# Side-chain swaps in an antibody Fv against the toxin RelE

The target was the bacterial addiction module toxin RelE.

Target sequence: MKVTFAAGASGRSYFEKFIEGLSVQDRAVVLAVFKDIQDHGFDAKGCEFRPIEGKLWEIKIRAPTGGYRFFYAMFATGHIHVLHSYKKQGRKAPVKELEVARKRLREDLGHEK

Starting Fv, numbered sequentially along each chain: VH: EVQLQQSGPELVKPGASVKMSCKASGYTFTDYFMHWVKQKPGQGLEWIGYIDPDDGETKYNEKFKGKATLTSDKSSSTAYMELSSLTSEDSAVYYCARGTTMGYWGQGTLVTVSA VL: DIVMTQSPATLSVTPGDRVSLSCRASQSVDFTVHWYRQKSHESPRLLIKYASQLASGIPSRFSGSGSGSDFTLSINSVEPEDVGVYYCQNLYSDTYTFGSGTKLEIK

Folding the sequences together gives this model.
């Protein structure tokens, strides 16, 4: 599985910035799961995948201090593009986090043209 | 080994409610969504909804909003579905199925609605 | 809502035949189609996930193909234990619609 990450104007990915703010133990789990996704695709362990809307999907990862969510889109059968990362607080996904993912999806799909 | 053990058959009257269970074992209950699927005798499969046992988030097929209520109990690793205001159209086998790919299914719960 | 149309409704075959089962979505669903087999008096069993990925423990005689709106499940040499009803399912936009099913029978 090819995994790419949305990035800002600086070229640094939003994912890299997000994981730098995590505890050592949570970061280790998140990185290990993404490595397993690269190696085993949708058979990866320690996570669950679900569709959200249109091309937008979500990866759920449980880590030692909390639950994490990663919005992504499939750009091709063997390629996922990670758009936004957040730590889940409460029972519902925050509308603001979904809006960020929608915006970045539009931006990055537009550049694929 | 992953197992989903569903509660036994129910014979109920029109207008009543029924609550069935799906007890999970062999995996971490909160890691996967739990789906529910209806199958009328001799007919196809119809998706009802899912629950995330980790946080209680649910989603329903619009057709089943107001008919089905999904809950779960982390401490017993059990998912529940309640069907309300039963009619003969609710007579079916109801399955629980684990995960977005529905790789593991319970054995089904037969509900018979009879006057 | 997305409608999943399966054809044929019933398929009668001889063991060893190569068969193809069709599933058509009413709109594009990308690659988000799963295939299941349900034997008589049993729960459904996942065969193919995400259009073309063989599920764990499923024999290699099963394969899946397609994208967008047209999907195919193929069995390259049918065996007697393959009798049952085959369902496709889409997952597009967090909806989980099953097709009407194709019944596979042995002559």
């Amino acid at each position: 599985m090819k995994v790419t990450f949305a990035a800002g104007a600086s070229g640094r990915s939003y994912f890299e910035k997000f994981i730098e703010g995590l505890s050592v133990q949570d970061r280790a789990v998140v990185l290990a799961v993404f490595k397993d996704i690269q190696d085993h695709g949708f058979d990866a362990k320690g996570c669950e995948f679900r569709p959200i809307e249109g091309k937008l999907w979500e990866i759920k990862i449980r880590a030692p201090t909390g639950g994490y969510r990663f919005f992504y889109a499939m750009f091709a059968t063997g390629h996922i593009h990670v758009l936004h990362s957040y730590k889940k607080q409460g029972r519902k996904a925050p509308v603001k986090e979904l809006e960020v993912a929608r915006k970045r999806l539009r931006e990055d799909l537009g550049h694929e043209k | 080994e992953v197992q989903l053990q569903q509660s036994g058959p129910e014979l109920v009257k029109p207008g009543a409610s029924v609550k069935m269970s799906c007890k999970a074992s062999g995996y971490t209950f909160t890691d996967y969504f739990m789906h529910w699927v209806k199958q009328k005798p001799g007919q196809g499969l119809e998706w009802i909804g899912y629950i995330d046992p980790d946080d209680g988030e649910t989603k329903y097929n619009e057709k089943f909003k107001g008919k089905a209520t999904l809950t779960s109990d982390k401490s017993s690793s059990t998912a529940y579905m309640e069907l309300s205001s039963l009619t003969s159209e609710d007579s079916a086998v109801y399955y629980c199925a684990r995960g977005t790919t529905m790789g593991y299914w319970g054995q089904g719960t037969l509900v018979t609605v009879s006057a | 809502d997305i409608v999943m149309t399966q054809s044929p409704a019933t398929l009668s075959v001889t063991p060893g035949d190569r068969v193809s089962l069709s599933c058509r979505a009413s709109q594009s669903v990308d690659f988000t189609v799963h295939w299941y087999r349900q034997k008589s008096h049993e729960s459904p069993r996942l065969l193919i996930k995400y259009a073309s990925q063989l599920a764990s423990g499923i024999p290699s005689r099963f394969s899946g193909s397609g994208s967008g709106s047209d999907f195919t499940l193929s069995i390259n040499s049918v065996e007697p234990e393959d009798v049952g009803v085959y369902y496709c399912q889409n997952l597009y936009s967090d909806t989980y619609t099953f097709g009407s099913g194709t019944k596979l029978e042995i002559k």

All structures and binding effects described here, however plausible, were computed predictions and not measurements.

## Design 1: L:Y96N

The swap L:Y96N ranked worse than the starting Fv, which remained the incumbent (H: and L: mark the binder's heavy and light chains; target residues have no prefix). In CDR-L3, L:Tyr96 had rested against Pro51, whereas asparagine found no stable partner, probably because it was too short to replace the ring. Elsewhere, H:Asp55 lost its salt bridge with Arg69 and its backbone hydrogen bond to Arg91.

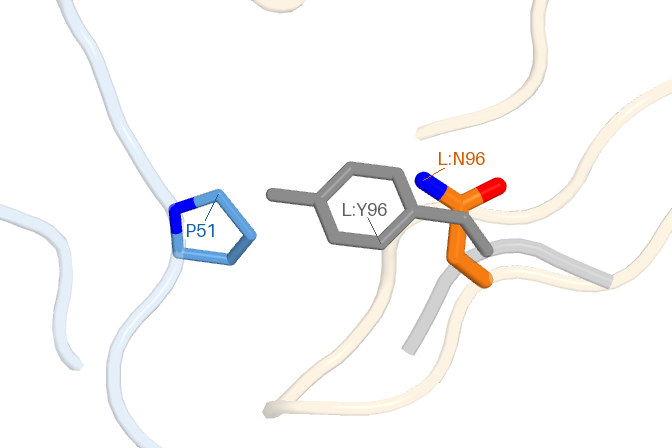
L:Y96N beside Pro51, with the old side chain in gray, the new one in orange and the target in blue. Only one of the repeated predictions is pictured each time, with dashes for its possible hydrogen bonds; only those that persist from model to model count as bonds in the text.

## Design 2: H:Y32W

With H:Y32W in CDR-H1, the design scored below the incumbent. H:Tyr32 had only grazed Glu48. Tryptophan packed against that residue, and the backbone of neighbouring H:Phe33 gained a hydrogen bond to it. These added contacts did not explain the decline, although a bulky indole may have been a poor match for so polar a patch.

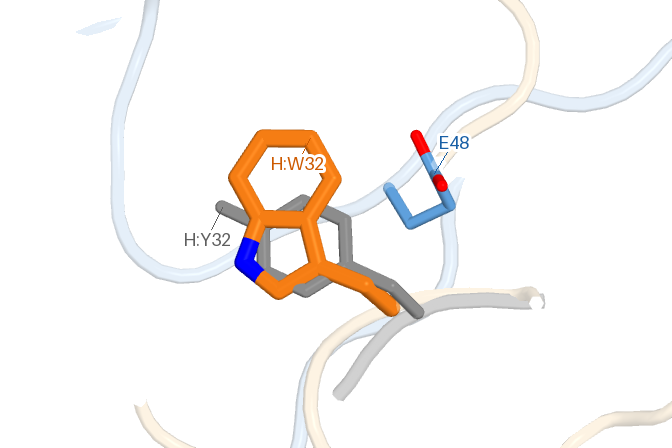
H:Y32W shown with target residue Glu48.

## Design 3: L:Y92D

L:Y92D ranked far worse than the incumbent. The CDR-L3 tyrosine had lain against Gly54 in a target loop, but the aspartate variant could not be placed reliably on RelE, leaving its contacts unknown. One possible cause was the extra negative charge on a loop that already carried L:Asp94 and approached the target's Glu53.

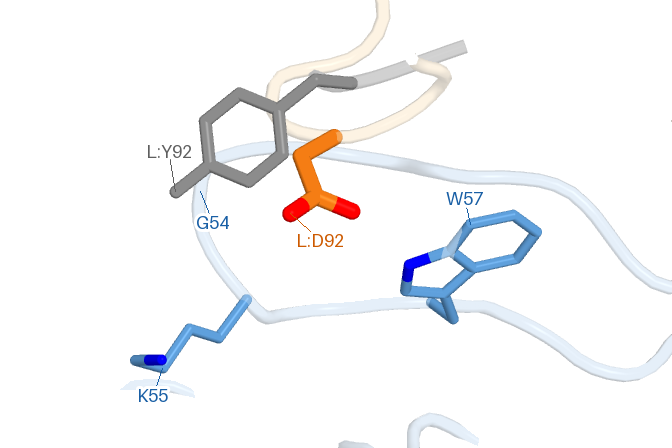
L:Y92D with Gly54, Lys55 and Trp57 of the target.

## Design 4: H:T100D/L:S93A

The paired swaps H:T100D/L:S93A scored far below the incumbent. Both removed a hydroxyl from a residue that had hydrogen-bonded to the target backbone: H:Thr100 in CDR-H3 to Phe49, and L:Ser93 in CDR-L3 to Gly54. The serine had also touched Glu53. No dependable model of the new complex emerged, and the damage could not be divided between the two swaps.

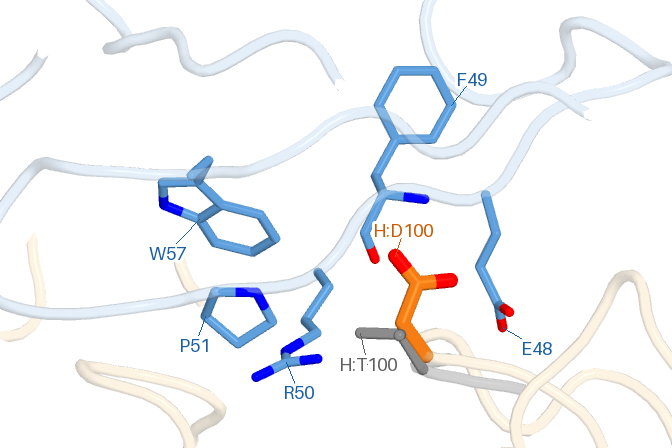
H:T100D with Glu48, Phe49, Arg50, Pro51 and Trp57.

## Design 5: H:D54M

The CDR-H2 swap H:D54M ranked worse. H:Asp54 had leaned on Lys60 and formed a salt bridge with Arg62. Methionine made packing contacts with Lys60, Arg62 and Gly67, and the H:Phe33 backbone gained a hydrogen bond to Glu48. On this basic patch, broader contact from a neutral side chain apparently did not repay the loss of a charge pair.

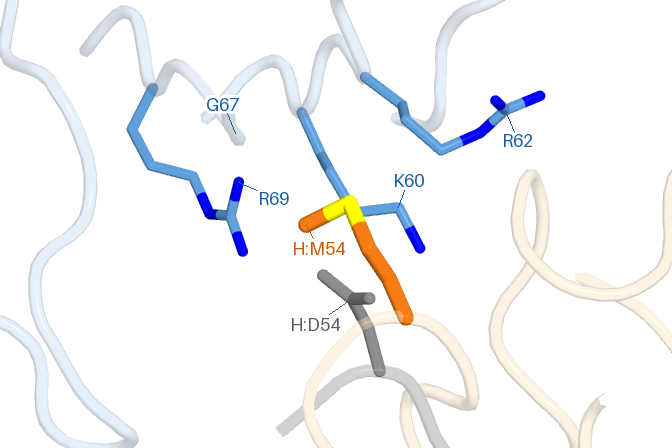
H:D54M among Lys60, Arg62, Gly67 and Arg69.

## Design 6: H:T100A

On its own, H:T100A put the design far below the incumbent. Alanine lacked the hydroxyl needed for threonine's hydrogen bond to the Phe49 backbone, and the variant's position on RelE was uncertain. So large an effect from so small a truncation suggested that H:Thr100 anchored CDR-H3 to this target strand.

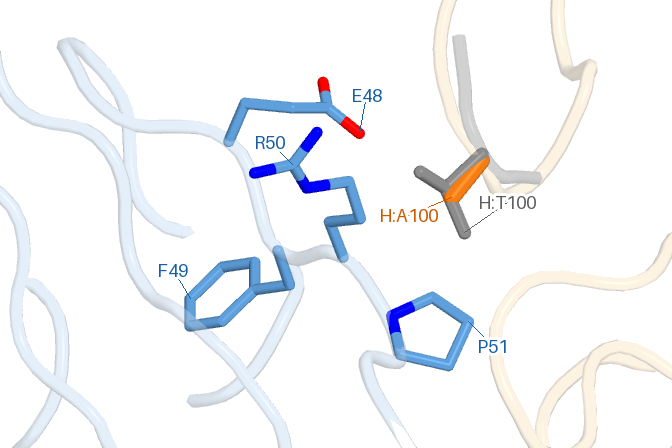
H:T100A and the target strand from Glu48 to Pro51.

## Design 7: H:T100S

H:T100S scored below the incumbent, though less severely than the alanine swap. Serine preserved the hydrogen bond to the Phe49 backbone and added one from its own backbone to Glu48. The hydroxyl therefore seemed to supply part of threonine's value. The rest may have come from the methyl group, which fills space and helps hold the hydroxyl in one orientation.

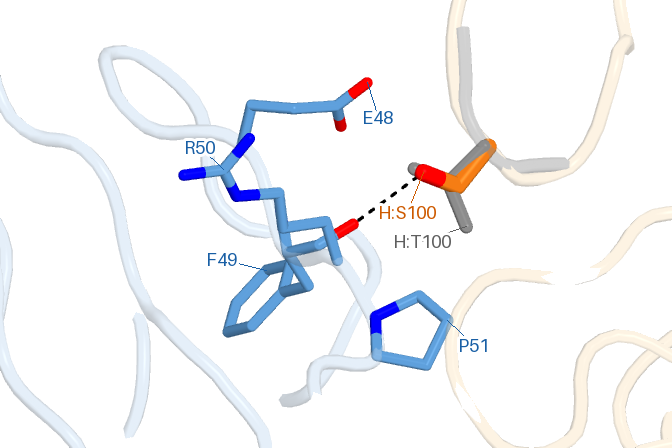
H:T100S alongside Glu48, Phe49, Arg50 and Pro51.

## Design 8: L:S93E

The design carrying L:S93E ranked far worse. Like serine, glutamate contacted Glu53 and hydrogen-bonded to the Gly54 backbone, so the contacts alone gave no reason for the drop. Repulsion between the new carboxylate and Glu53 was a plausible cause, in keeping with the result for aspartate at the adjacent binder position.

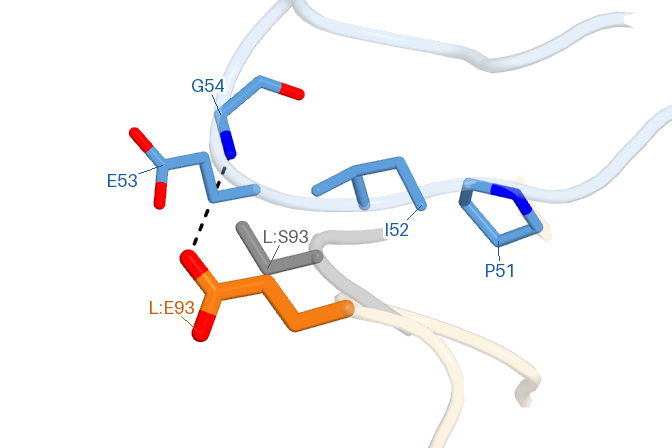
L:S93E with Pro51, Ile52, Glu53 and Gly54.

## Design 9: L:T32I

In CDR-L1, L:T32I scored far below the incumbent. L:Thr32 had sat against Trp57, while the isoleucine variant yielded no trustworthy binding arrangement. A hydrophobic residue might seem a natural partner for tryptophan, but the larger branched side chain may have crowded the site or removed a polar group that suited it.

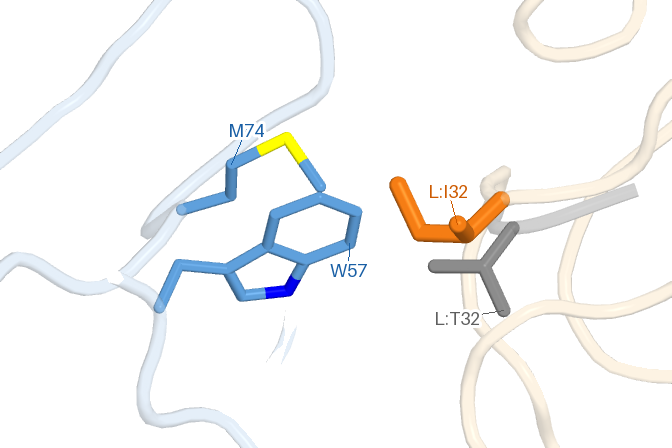
L:T32I laid onto the earlier design's pose, with Trp57 and Met74.

## Design 10: L:Y50R

L:Y50R ranked worse, leaving the starting Fv as the incumbent. Arginine kept the CDR-L2 tyrosine's contacts with Phe42 and Trp57 and added a hydrogen bond to Tyr72. Elsewhere, H:Thr100 met Trp57 and the H:Phe33 backbone bonded to Glu48, while H:Asp55 lost its salt bridge with Arg69. The cost of placing a charge against an aromatic patch probably outweighed the gains.

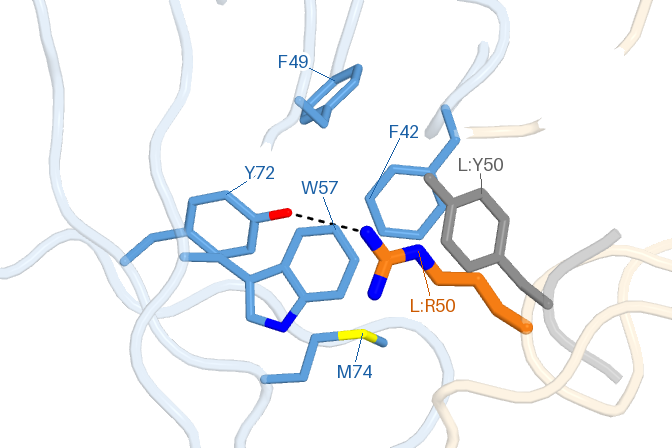
L:Y50R among Phe42, Phe49, Trp57, Tyr72 and Met74.

## Design 11: H:T30L

H:T30L scored above the starting Fv and became the incumbent. Threonine at this CDR-H1 position had engaged Lys60 through a backbone hydrogen bond. Leucine retained that bond and also lay against Arg62, which gained a salt bridge with H:Asp31 and a packing contact with H:Asp54. The leucine may have supported the aliphatic stem of the arginine, holding its charged tip near the binder's acids.

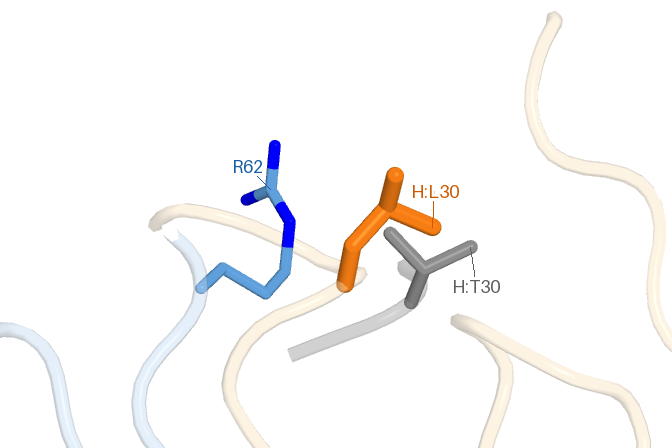
H:T30L next to target residue Arg62.

## Design 12: L:Q53L/L:L91V

Together, L:Q53L/L:L91V ranked better than the incumbent, and both were carried forward. In CDR-L2, L:Gln53 had hardly reached Phe42, whereas leucine settled against Phe42 and Thr77. In CDR-L3, L:Leu91 had only brushed Pro51, whereas valine fitted against Pro51 and Trp57. H:Thr100 also gained contact with Trp57, and L:Tyr50 with Met74.

The salt bridges from H:Asp55 to Arg69 and from H:Glu57 to Lys88 were lost. Closer nonpolar packing apparently more than compensated, although neither swap was tested alone.

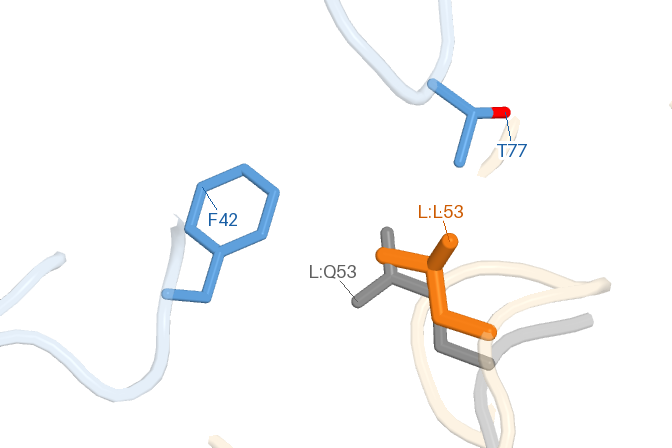
L:Q53L with Phe42 and Thr77 of the target.

## Design 13: L:Y50L

L:Y50L scored about level with the incumbent and was not kept. Leucine covered Phe42, Trp57 and Met74 as tyrosine had, while L:Asp94 lost contact with Pro51. Set beside the arginine result, this suggested that the position needed an uncharged, largely hydrophobic side chain but not necessarily a ring.

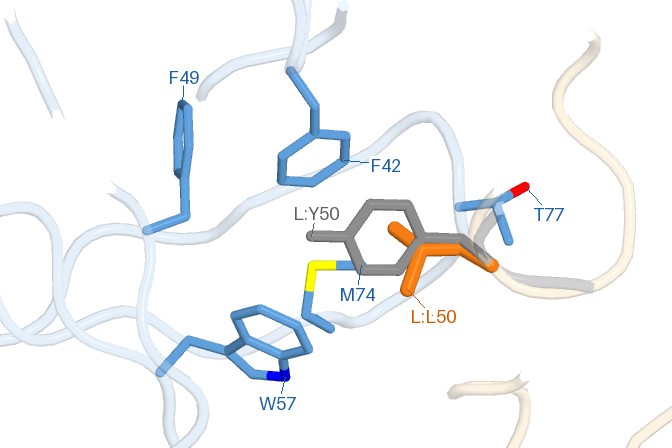
L:Y50L among Phe42, Phe49, Trp57, Met74 and Thr77.

## Design 14: H:T28Q/H:T100I

The combination H:T28Q/H:T100I ranked worse. In CDR-H1, H:Thr28 and its glutamine replacement both made only marginal contact with Arg62. H:Ile100 kept the packing with Pro51 and Trp57 but exchanged the hydrogen bond to the Phe49 backbone for a nonpolar contact, and H:Asp54 lost its salt bridge with Arg62. The missing hydroxyl was a likely cause given the earlier swaps of H:Thr100, although an effect of H:T28Q could not be excluded.

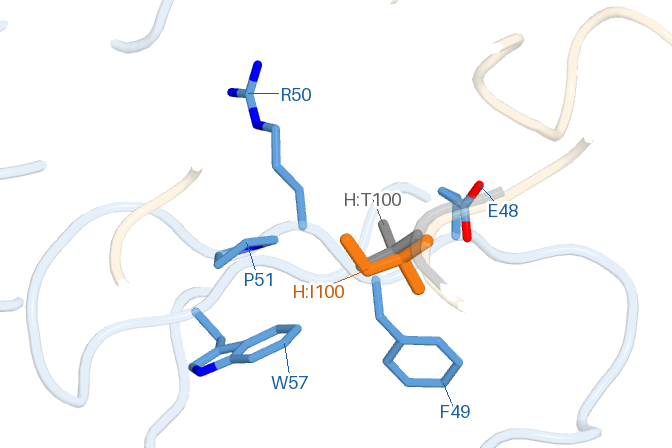
H:T100I beside Glu48, Phe49, Arg50, Pro51 and Trp57.

## Design 15: L:T32D

With L:T32D, the design scored above the incumbent and replaced it. Aspartate stayed against Trp57, as threonine had, and added a hydrogen bond to it, while H:Phe33 lost its packing with Glu48. The indole NH of tryptophan is a hydrogen-bond donor, which may explain why a short polar acceptor suited this position and isoleucine did not.

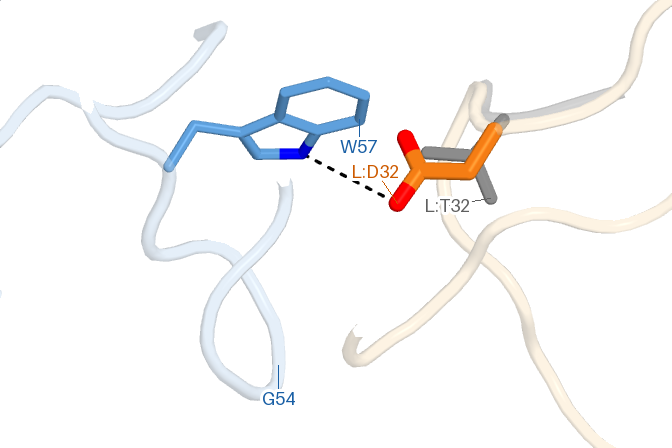
L:T32D with target residues Gly54 and Trp57.

## Design 16: H:Y32K

H:Y32K ranked better and was carried forward. Tyrosine had skimmed the stretch from Ala44 to Glu48 without engaging it firmly. Lysine hydrogen-bonded to the backbones of Ala44 and Cys47 and lay along Glu48. Nearby, H:Asp31 gained contact with Gly46, and H:Phe33 again packed against Glu48. A slender side chain ending in a positive amine probably reached the loop carbonyls more readily than tyrosine or tryptophan, and its charge may have complemented Glu48.

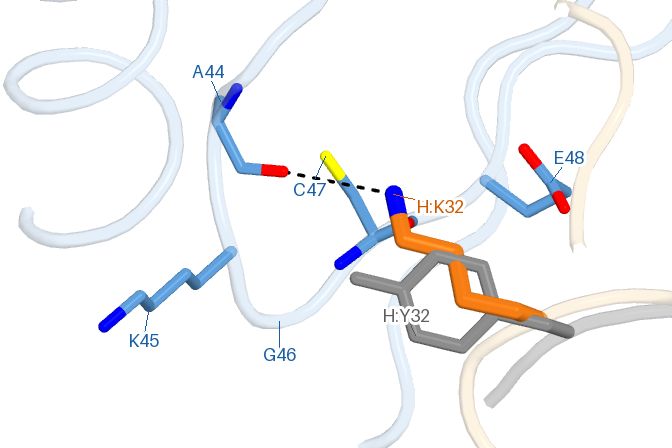
H:Y32K with Ala44, Lys45, Gly46, Cys47 and Glu48.

## Design 17: H:G56S

The ranking was essentially unchanged by H:G56S, and the incumbent stood. H:Gly56 in CDR-H2 had made only glancing contact with Arg91, and serine formed no lasting contact with the target. The position appeared to lie at the rim of the interface, where a small side chain mattered little.

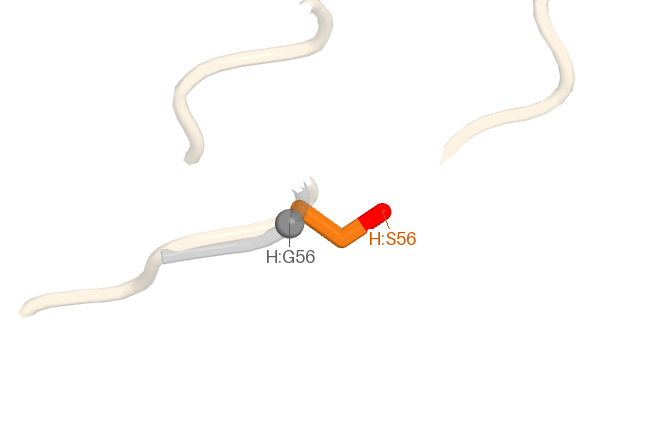
H:G56S, with no target residue close enough to be drawn.

## Design 18: L:Y92T

L:Y92T scored on a par with the incumbent and was not adopted. Tyrosine had rested on Gly54, whereas threonine only brushed Pro51 and Gly54, and L:Asp94 gained contact with Arg50. The ring thus seemed dispensable. This pointed to charge as the problem in L:Y92D, although the two swaps were made on different incumbents.

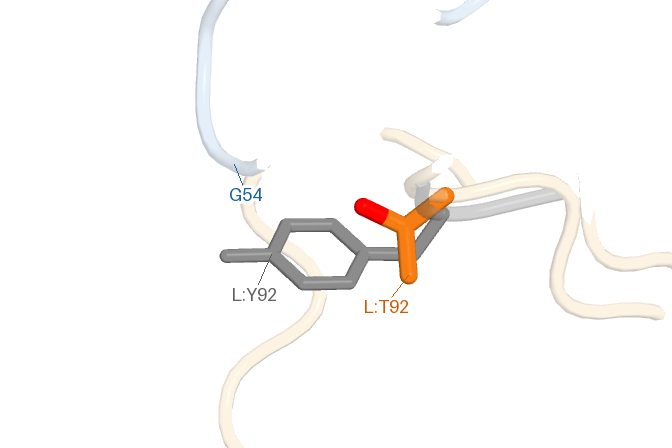
L:Y92T beside target residue Gly54.

## The resulting Fv: H:T30L/H:Y32K/L:T32D/L:Q53L/L:L91V

Design 16 was the best overall. It ranked far better than the starting Fv, and its interface was predicted with confidence.

Final sequence: VH: EVQLQQSGPELVKPGASVKMSCKASGYTFLDKFMHWVKQKPGQGLEWIGYIDPDDGETKYNEKFKGKATLTSDKSSSTAYMELSSLTSEDSAVYYCARGTTMGYWGQGTLVTVSA VL: DIVMTQSPATLSVTPGDRVSLSCRASQSVDFDVHWYRQKSHESPRLLIKYASLLASGIPSRFSGSGSGSDFTLSINSVEPEDVGVYYCQNVYSDTYTFGSGTKLEIK

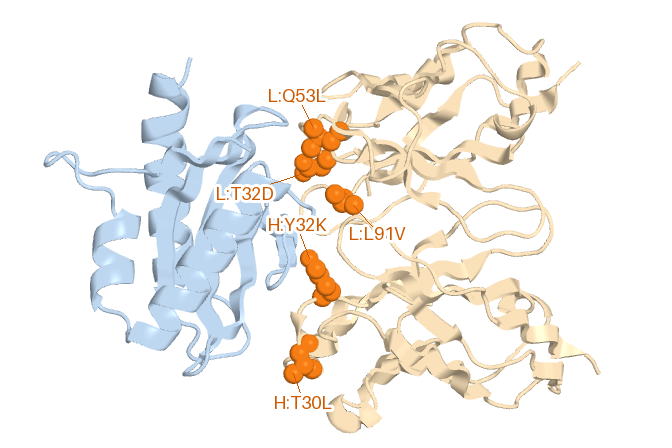
The whole final complex, with the target in pale blue, the binder in pale orange and the side chains that differ from the start as orange spheres.

## What the predictions favored against RelE

At the centre of the site, the predictions favored H:Thr100, which hydrogen-bonded to the Phe49 backbone and touched Trp57. Every design that replaced it ranked worse. Trp57 was best served by a short hydrogen-bond acceptor, L:Asp32, together with nonpolar packing. L:Tyr50, for which leucine did about as well, covered Phe42, Trp57 and Met74, and the jointly introduced L:Leu53 and L:Val91 extended that packing.

On the heavy chain, the favored residues were H:Lys32, a flexible donor to the backbones of Ala44 and Cys47, and H:Leu30, an aliphatic partner for Arg62. H:Phe33 lay across Glu48, Arg50 and Lys60. Complementary charges surrounded these contacts in the final model: H:Asp31 with Arg62, H:Asp52 with Lys60, H:Asp55 with Lys88, H:Glu57 with Arg50, L:Asp30 with Lys55, and L:Lys49 with Asp43. Neither these pairs nor H:Phe33 were probed directly by swaps.

The predictions argued against acids in place of L:Tyr92 or L:Ser93, near Glu53 and Gly54, and against arginine in place of L:Tyr50. They also disfavored tryptophan at the site of H:Lys32 and isoleucine at that of L:Asp32. H:Asp54 and L:Tyr96 were preferred to methionine and asparagine, respectively, although neither was among the final model's steady contacts. Extra contacts alone did not ensure better predicted binding, which tended to improve when a side chain's size and polarity matched the surface it faced.